Nanobody variants against ribosomal protein uL13

Target, large ribosomal subunit protein uL13: MRVIDASGAIYGRLSAYVAKRLLEGEEITIVNASKAVITGNKEFIIEKFKERLDIGSVRKGPYYPKTPENILRRSIGDMLPKKITKGKEALARCRVYRNTPPDIEKEKVEKVDGVVTDKVSGIITLGDLSKELGGY

Starting nanobody, numbered sequentially along the chain: QVQLVESGGGLVQAGGSLRLSCAASGSSFILIYMGWYRQAPGKQRELVAAILRRGITKYGDFVKGRFTISRGNAKNTVYLQMNSLSVEDTAVYYCAADGLRGPLDEVDYWGQGTQVTVSS

Predicted complex (target, then binder):
Amino acid sequence: MRVIDASGAIYGRLSAYVAKRLLEGEEITIVNASKAVITGNKEFIIEKFKERLDIGSVRKGPYYPKTPENILRRSIGDMLPKKITKGKEALARCRVYRNTPPDIEKEKVEKVDGVVTDKVSGIITLGDLSKELGGY
Amino acid sequence: QVQLVESGGGLVQAGGSLRLSCAASGSSFILIYMGWYRQAPGKQRELVAAILRRGITKYGDFVKGRFTISRGNAKNTVYLQMNSLSVEDTAVYYCAADGLRGPLDEVDYWGQGTQVTVSS
């Protein structure tokens, strides 16, 4: 099992990396999903998410998630072939936490090279996005 | 699957105007984000303009009010009106879109591109 720190990770790039490793058979736990980031114009990103949520409500389909851990897990799941057993089993090997649970603090936590950004502007965290969506 | 087909590119003199159009086709799709990107030789692809279903827009800094994006939701079309063109606007222009699935910070679909050439 690998424990990955999502802090500062660009959420789409992290999702692609994790989905690939899950398909290869890895078991992955992600911590600090609230500190993963989306780059770009903050207000535009919030409005884009709101439009996804509103269409789900109108069509009575599955609502898009509002919490950081579920937003990230949904993104990973969308990159897996969920119609076949391989994809379903791959997603089942993935756990995503908003923060770092006490029982996981003893594990070796790693960051993924190439997905972490050092930008301090032109970003929004999944935590801040979730608050704007009313998720917590 | 969604297919994006651009039209309206071509050669134009500096100070002139062009209108780009893009039509999305395919089965069972909803597009939230539609937009235009451009890429000049030797440069990275950059955002020109984007628009959401409700009409909320954003533009690249270089646009400076010269371009206007609009969309027709019923036909899944997006348009780019480009005015006051200069030589620096010469590039391949790509239609882009994404829908309800996948990471929000990635474009799901790209067109093949249409060439815009601005002569002095």

All structures and outcomes here are computed predictions, with no binding measured.

Problem: The starting nanobody is the first template, the best design so far. Its CDR2 residue Leu52 rests against the target's helical Phe44, Glu47, Lys48 and Glu51. What does L52A do?

Solution: Computed binding goes down sharply, and no reliable complex is predicted. Alanine is probably too short to fill the space among these four side chains.

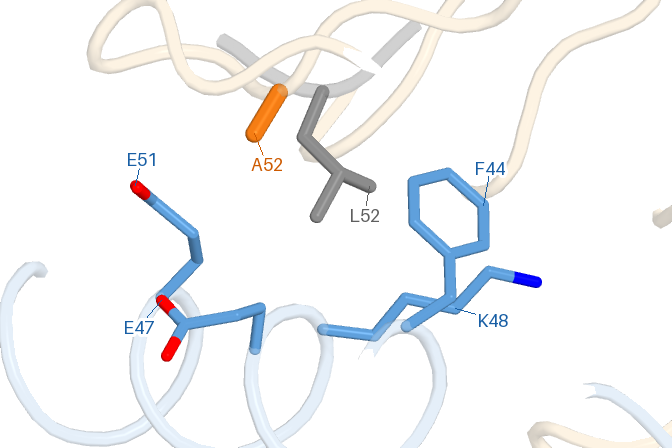
L52A near target Phe44, Glu47, Lys48 and Glu51, with the old side chain gray, the new one orange and target residues blue. In every panel, a dashed line is a polar contact in that particular model; the text counts only contacts that most of the models share.

Problem: In CDR3, Asp105 touches target Tyr11 and Ile38 and hydrogen-bonds to the backbone of Gly12. How does D105N fare?

Solution: It is predicted to be harmless, but is not kept. Asn105 trades those contacts for a backbone hydrogen bond to target Tyr11, which may compensate.

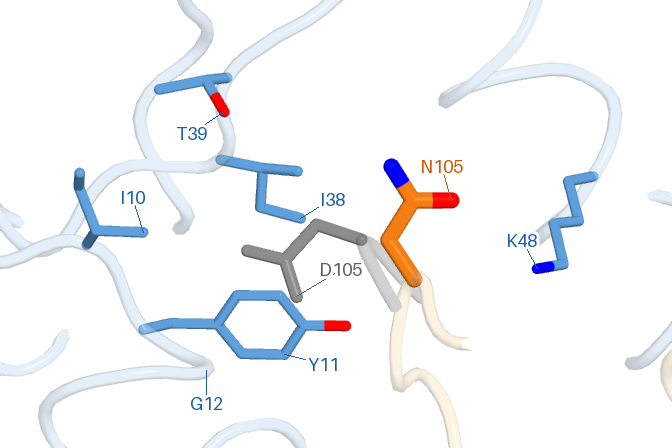
D105N beside target Tyr11, Gly12 and Ile38.

Problem: What if L52K puts a positive charge where the binder's leucine meets target Phe44, Glu47, Lys48 and Glu51?

Solution: The variant ranks far lower and cannot be placed with confidence. Despite the nearby glutamates, this spot seems to need nonpolar packing, and target Lys48 may repel another lysine.

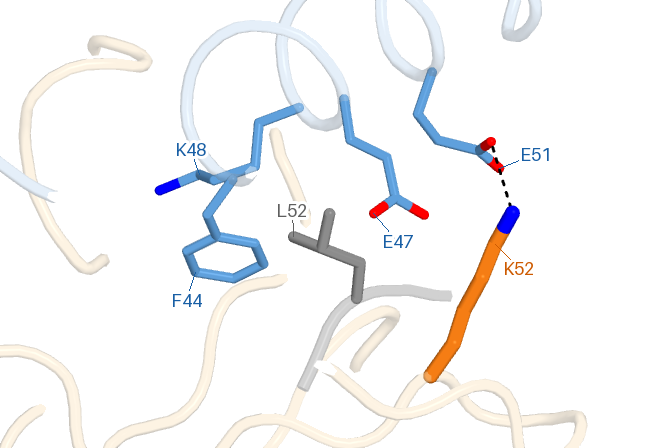
L52K among target Phe44, Glu47, Lys48 and Glu51.

Problem: L52I/L104V alters the same leucine and CDR3's Leu104, which lies against target Tyr11, Lys48, Phe49 and Arg52. What follows from these two conservative mutations?

Solution: The pair is predicted to impair binding. Ile52 keeps all four neighbors, while Val104 retains its backbone hydrogen bonds and gains target Ile38 but loses packing against Tyr11 and Arg52. Valine's shorter reach may matter, though neither mutation is tested alone.

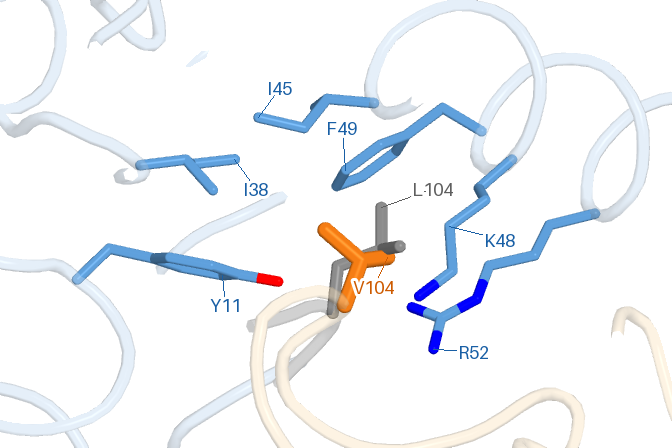
L104V with target Tyr11, Ile38, Lys48, Phe49 and Arg52.

Problem: Ile32 in CDR1 contacts target Glu51 and Ile55, and Lys58 in CDR2 leans on target Phe44. How does I32V/K58D compare?

Solution: Computed binding goes up, and this becomes the template. Val32 only grazes the target, Asp58 touches target Asn41 as well as Phe44, and binder Ala50 now meets Phe44. Closer seating of CDR2 could explain the gain, but this round cannot divide the credit.

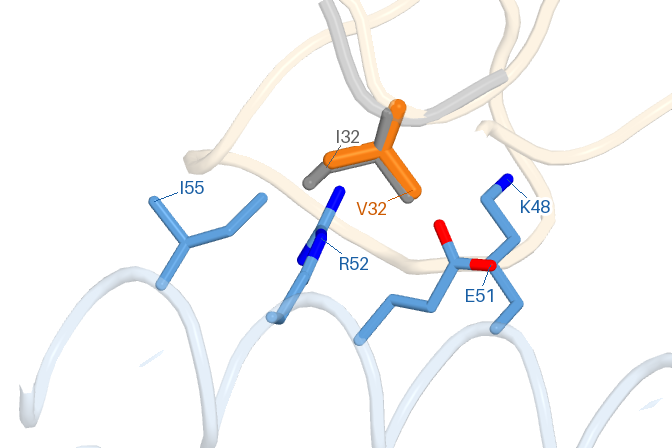
I32V facing target Lys48, Glu51, Arg52 and Ile55.

Problem: Binder Ile51 just brushes target Phe44, against which Leu52 sits firmly. What comes of I51F/L52K?

Solution: A much weaker binder is expected, with no dependable placement on the target. L52K was already very damaging alone, so little can be inferred about Phe51.

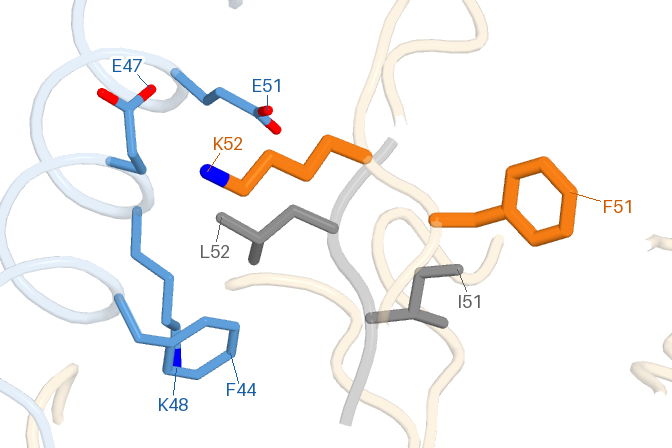
I51F/L52K near target Phe44, Glu47, Lys48 and Glu51.

Problem: CDR1's Ile30 spans target Ile55 and Arg59, while CDR2's Arg53 makes a backbone hydrogen bond to target Glu51. Where does I30Y/R53K rank?

Solution: It ranks lower. Tyr30 keeps Ile55 but loses Arg59, and Lys53 hardly reaches Glu51. That glutamate also loses its contact with binder Leu52 and its backbone bond with binder Arg54, so either mutation may be shifting the loops along the helix.

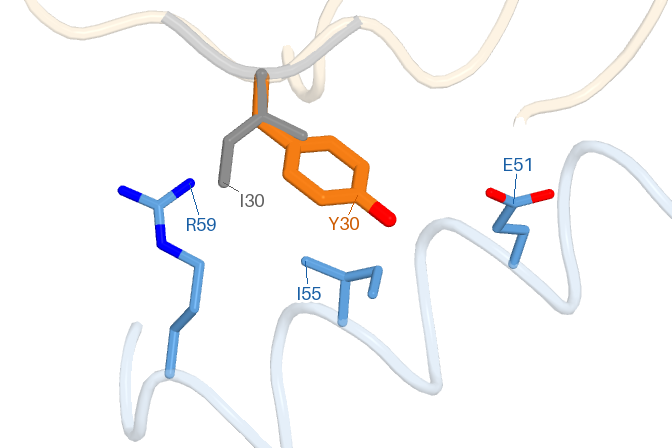
I30Y beside target Glu51, Ile55 and Arg59.

Problem: L52A/L104F shrinks the binder leucine by target Phe44 and enlarges the one now touching target Tyr11, Ile38, Lys48, Phe49 and Arg52. What is the net effect?

Solution: The combination is predicted to be very harmful, yielding no trustworthy complex. L52A did the same alone and probably suffices to explain it.

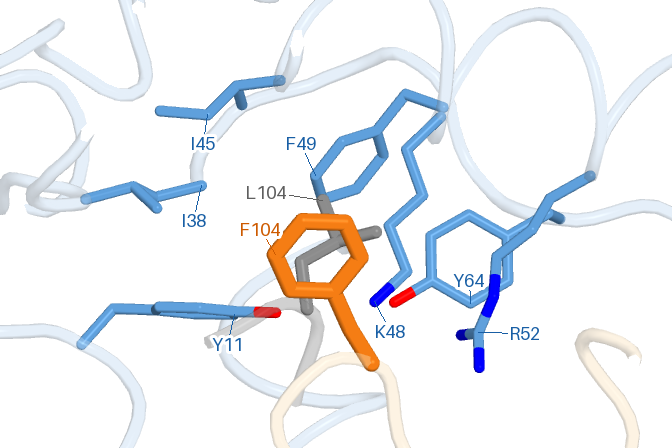
L104F among target Tyr11, Ile38, Lys48, Phe49 and Arg52.

Problem: Binder Val32 lightly skims target Lys48, Glu51, Arg52 and Ile55. What happens when V32T introduces a hydroxyl group?

Solution: Computed binding is about unchanged, and the template keeps valine. Thr32 makes only faint contact with target Glu51 and Ile55, suggesting that both residues are too short to contribute much.

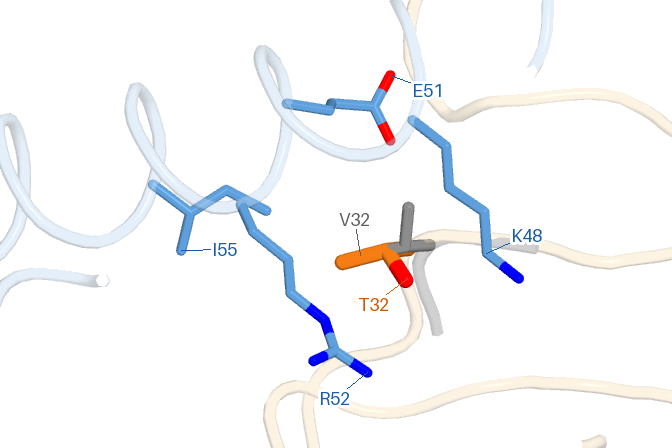
V32T facing target Lys48, Glu51, Arg52 and Ile55.

Problem: L52Y brings an aromatic ring to the binder position bordered by target Phe44, Glu47, Lys48 and Glu51. How does the interface respond?

Solution: The mutation is predicted to impair binding severely, and no clear binding mode emerges. Tyrosine could in principle stack with phenylalanine, but is probably too bulky and rigid here.

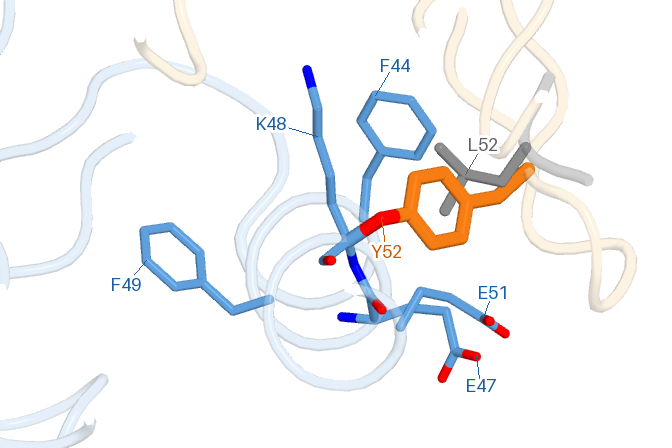
L52Y with target Phe44, Glu47, Lys48 and Glu51.

Problem: V32E/D105N changes the binder valine lying loosely near target Glu51 and Ile55, plus the aspartate on target Tyr11, Gly12 and Ile38. What results?

Solution: Computed binding goes down steeply. Glu32 reaches target Ile55, but Asn105 merely grazes target Thr39, and binder Ile30 and Leu100 both lose Ile55. Since D105N was harmless in an earlier template, repulsion between Glu32 and target Glu51 is a plausible cause, though a joint effect remains possible.

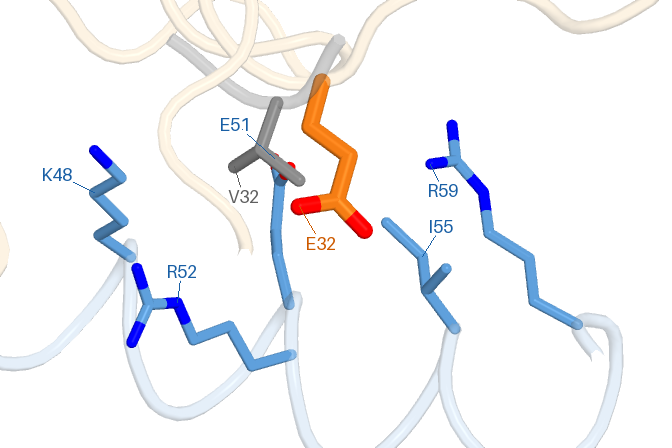
V32E near target Glu51, Arg52, Ile55 and Arg59.

Problem: What does L104F do alone, replacing the binder leucine nestled among target Tyr11, Ile38, Lys48, Phe49 and Arg52?

Solution: This is expected to be a weaker binder. Backbone hydrogen bonds to target Tyr11 and Lys48 survive, but packing is limited to Lys48 and Phe49. A flat ring apparently matches this hollow less well than leucine does.

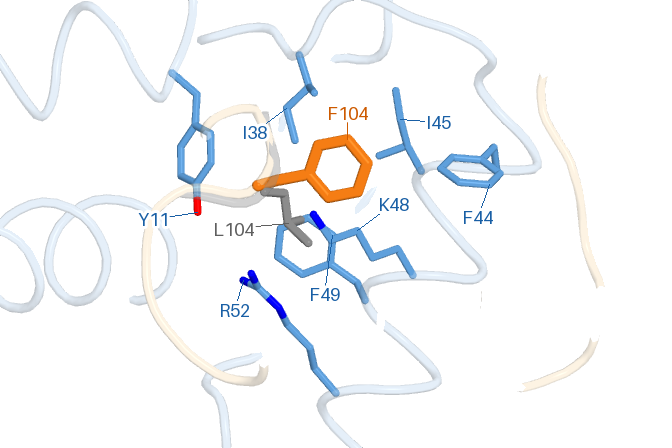
L104F surrounded by target Tyr11, Ile38, Lys48, Phe49 and Arg52.

Problem: Asp98 in CDR3 forms a salt bridge with target Lys48. What is the effect of D98I?

Solution: It is predicted to be helpful and joins the template. Ile98 scarcely touches Lys48, and binder Asp58 loses target Asn41. However, binder Leu100 gains a backbone hydrogen bond to target Arg52, and binder Glu106 meets target Gly12. The benefit may be indirect, arising from how CDR3 settles.

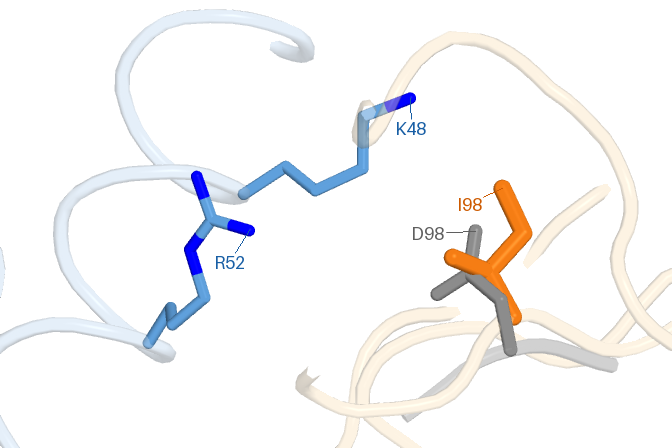
D98I beside target Lys48 and Arg52.

Problem: CDR2's Arg54 lies along target Glu51 and Asp54, with a backbone hydrogen bond to the first and a salt bridge to the second. How does R54H perform?

Solution: It ranks lower than the template. His54 holds on to Glu51 but loses Asp54 entirely, probably because histidine is shorter and mostly uncharged.

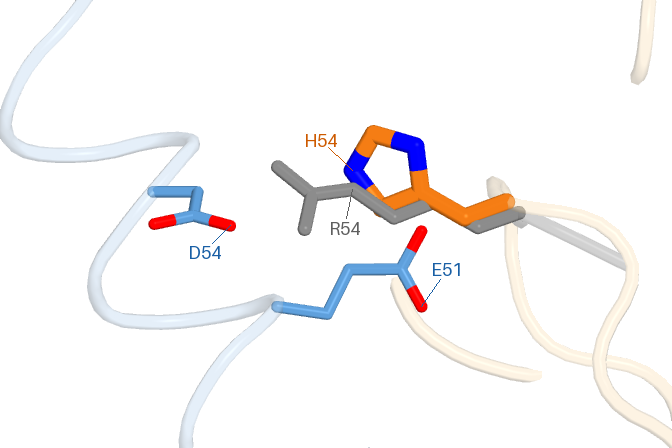
R54H next to target Glu51 and Asp54.

Problem: L52G removes the binder side chain that contacts target Phe44, Glu47, Lys48 and Glu51. What does glycine do here?

Solution: It is predicted to be highly harmful, leaving the nanobody's position uncertain. As with alanine, lost packing is the likely reason, perhaps compounded by a floppier loop.

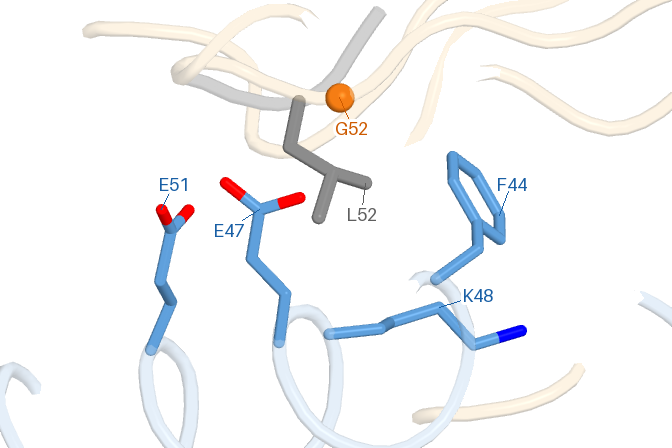
L52G among target Phe44, Glu47, Lys48 and Glu51.

Problem: Binder Val32 now sits at the fringe of target Lys48, Glu51 and Ile55. What if V32I returns it to the starting residue?

Solution: The mutation is predicted to improve binding and is carried forward. Ile32 rests against target Arg52, presumably thanks to its extra carbon. This hints that K58D drove the earlier paired gain, although the template has changed since.

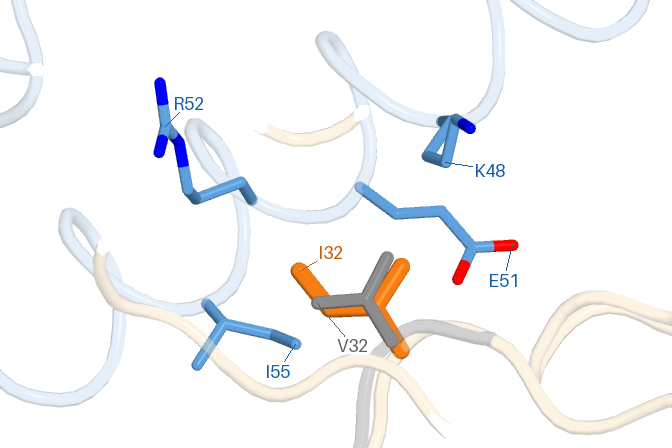
V32I facing target Lys48, Glu51, Arg52 and Ile55.

Problem: Ile56 in CDR2 touches target Glu47. How does trimming it with I56V turn out?

Solution: The variant ranks about level, and the template stays. Val56 still reaches Glu47, so the extra carbon seems dispensable.

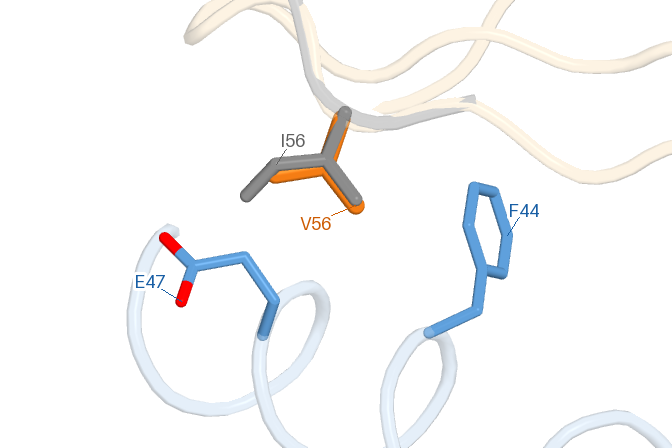
I56V near target Phe44 and Glu47.

The best design overall carries K58D/D98I and is expected to be a far stronger binder than the start, with a confidently predicted interface.

Final sequence: QVQLVESGGGLVQAGGSLRLSCAASGSSFILIYMGWYRQAPGKQRELVAAILRRGITDYGDFVKGRFTISRGNAKNTVYLQMNSLSVEDTAVYYCAAIGLRGPLDEVDYWGQGTQVTVSS

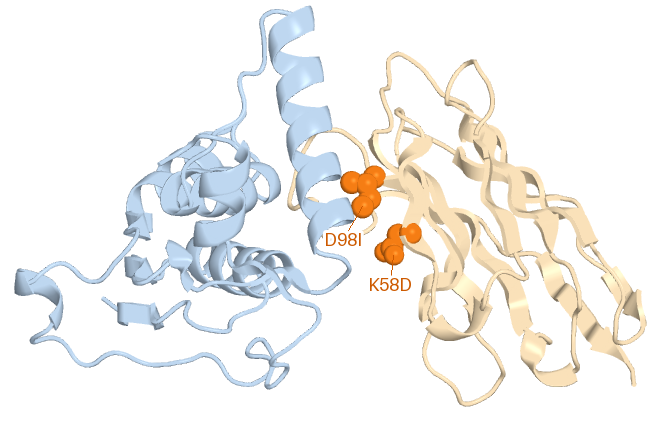
The final complex, with the target pale blue, the binder pale orange and side chains that differ from the start as orange spheres.

The predictions favor a binder that covers the target's helical face from Phe44 to Ile55 with well-fitted aliphatic side chains. On the binder, position 52 is especially demanding: leucine suits it, whereas glycine, alanine, lysine and tyrosine all leave no confident complex. Leucine is also preferred at 104, by target Lys48, Phe49 and Arg52, within a CDR3 held by backbone hydrogen bonds.

They further favor isoleucine at binder position 32, a long positive side chain at 54 to reach target Asp54, and isoleucine over aspartate at 98, even at the cost of a salt bridge. Support for binder Ile30, Arg53 and Asp58 comes only from paired mutations, while positions 56 and 105 each tolerate a conservative change made alone. Changes to avoid are phenylalanine at 104, histidine at 54 and, probably, a negative charge at 32.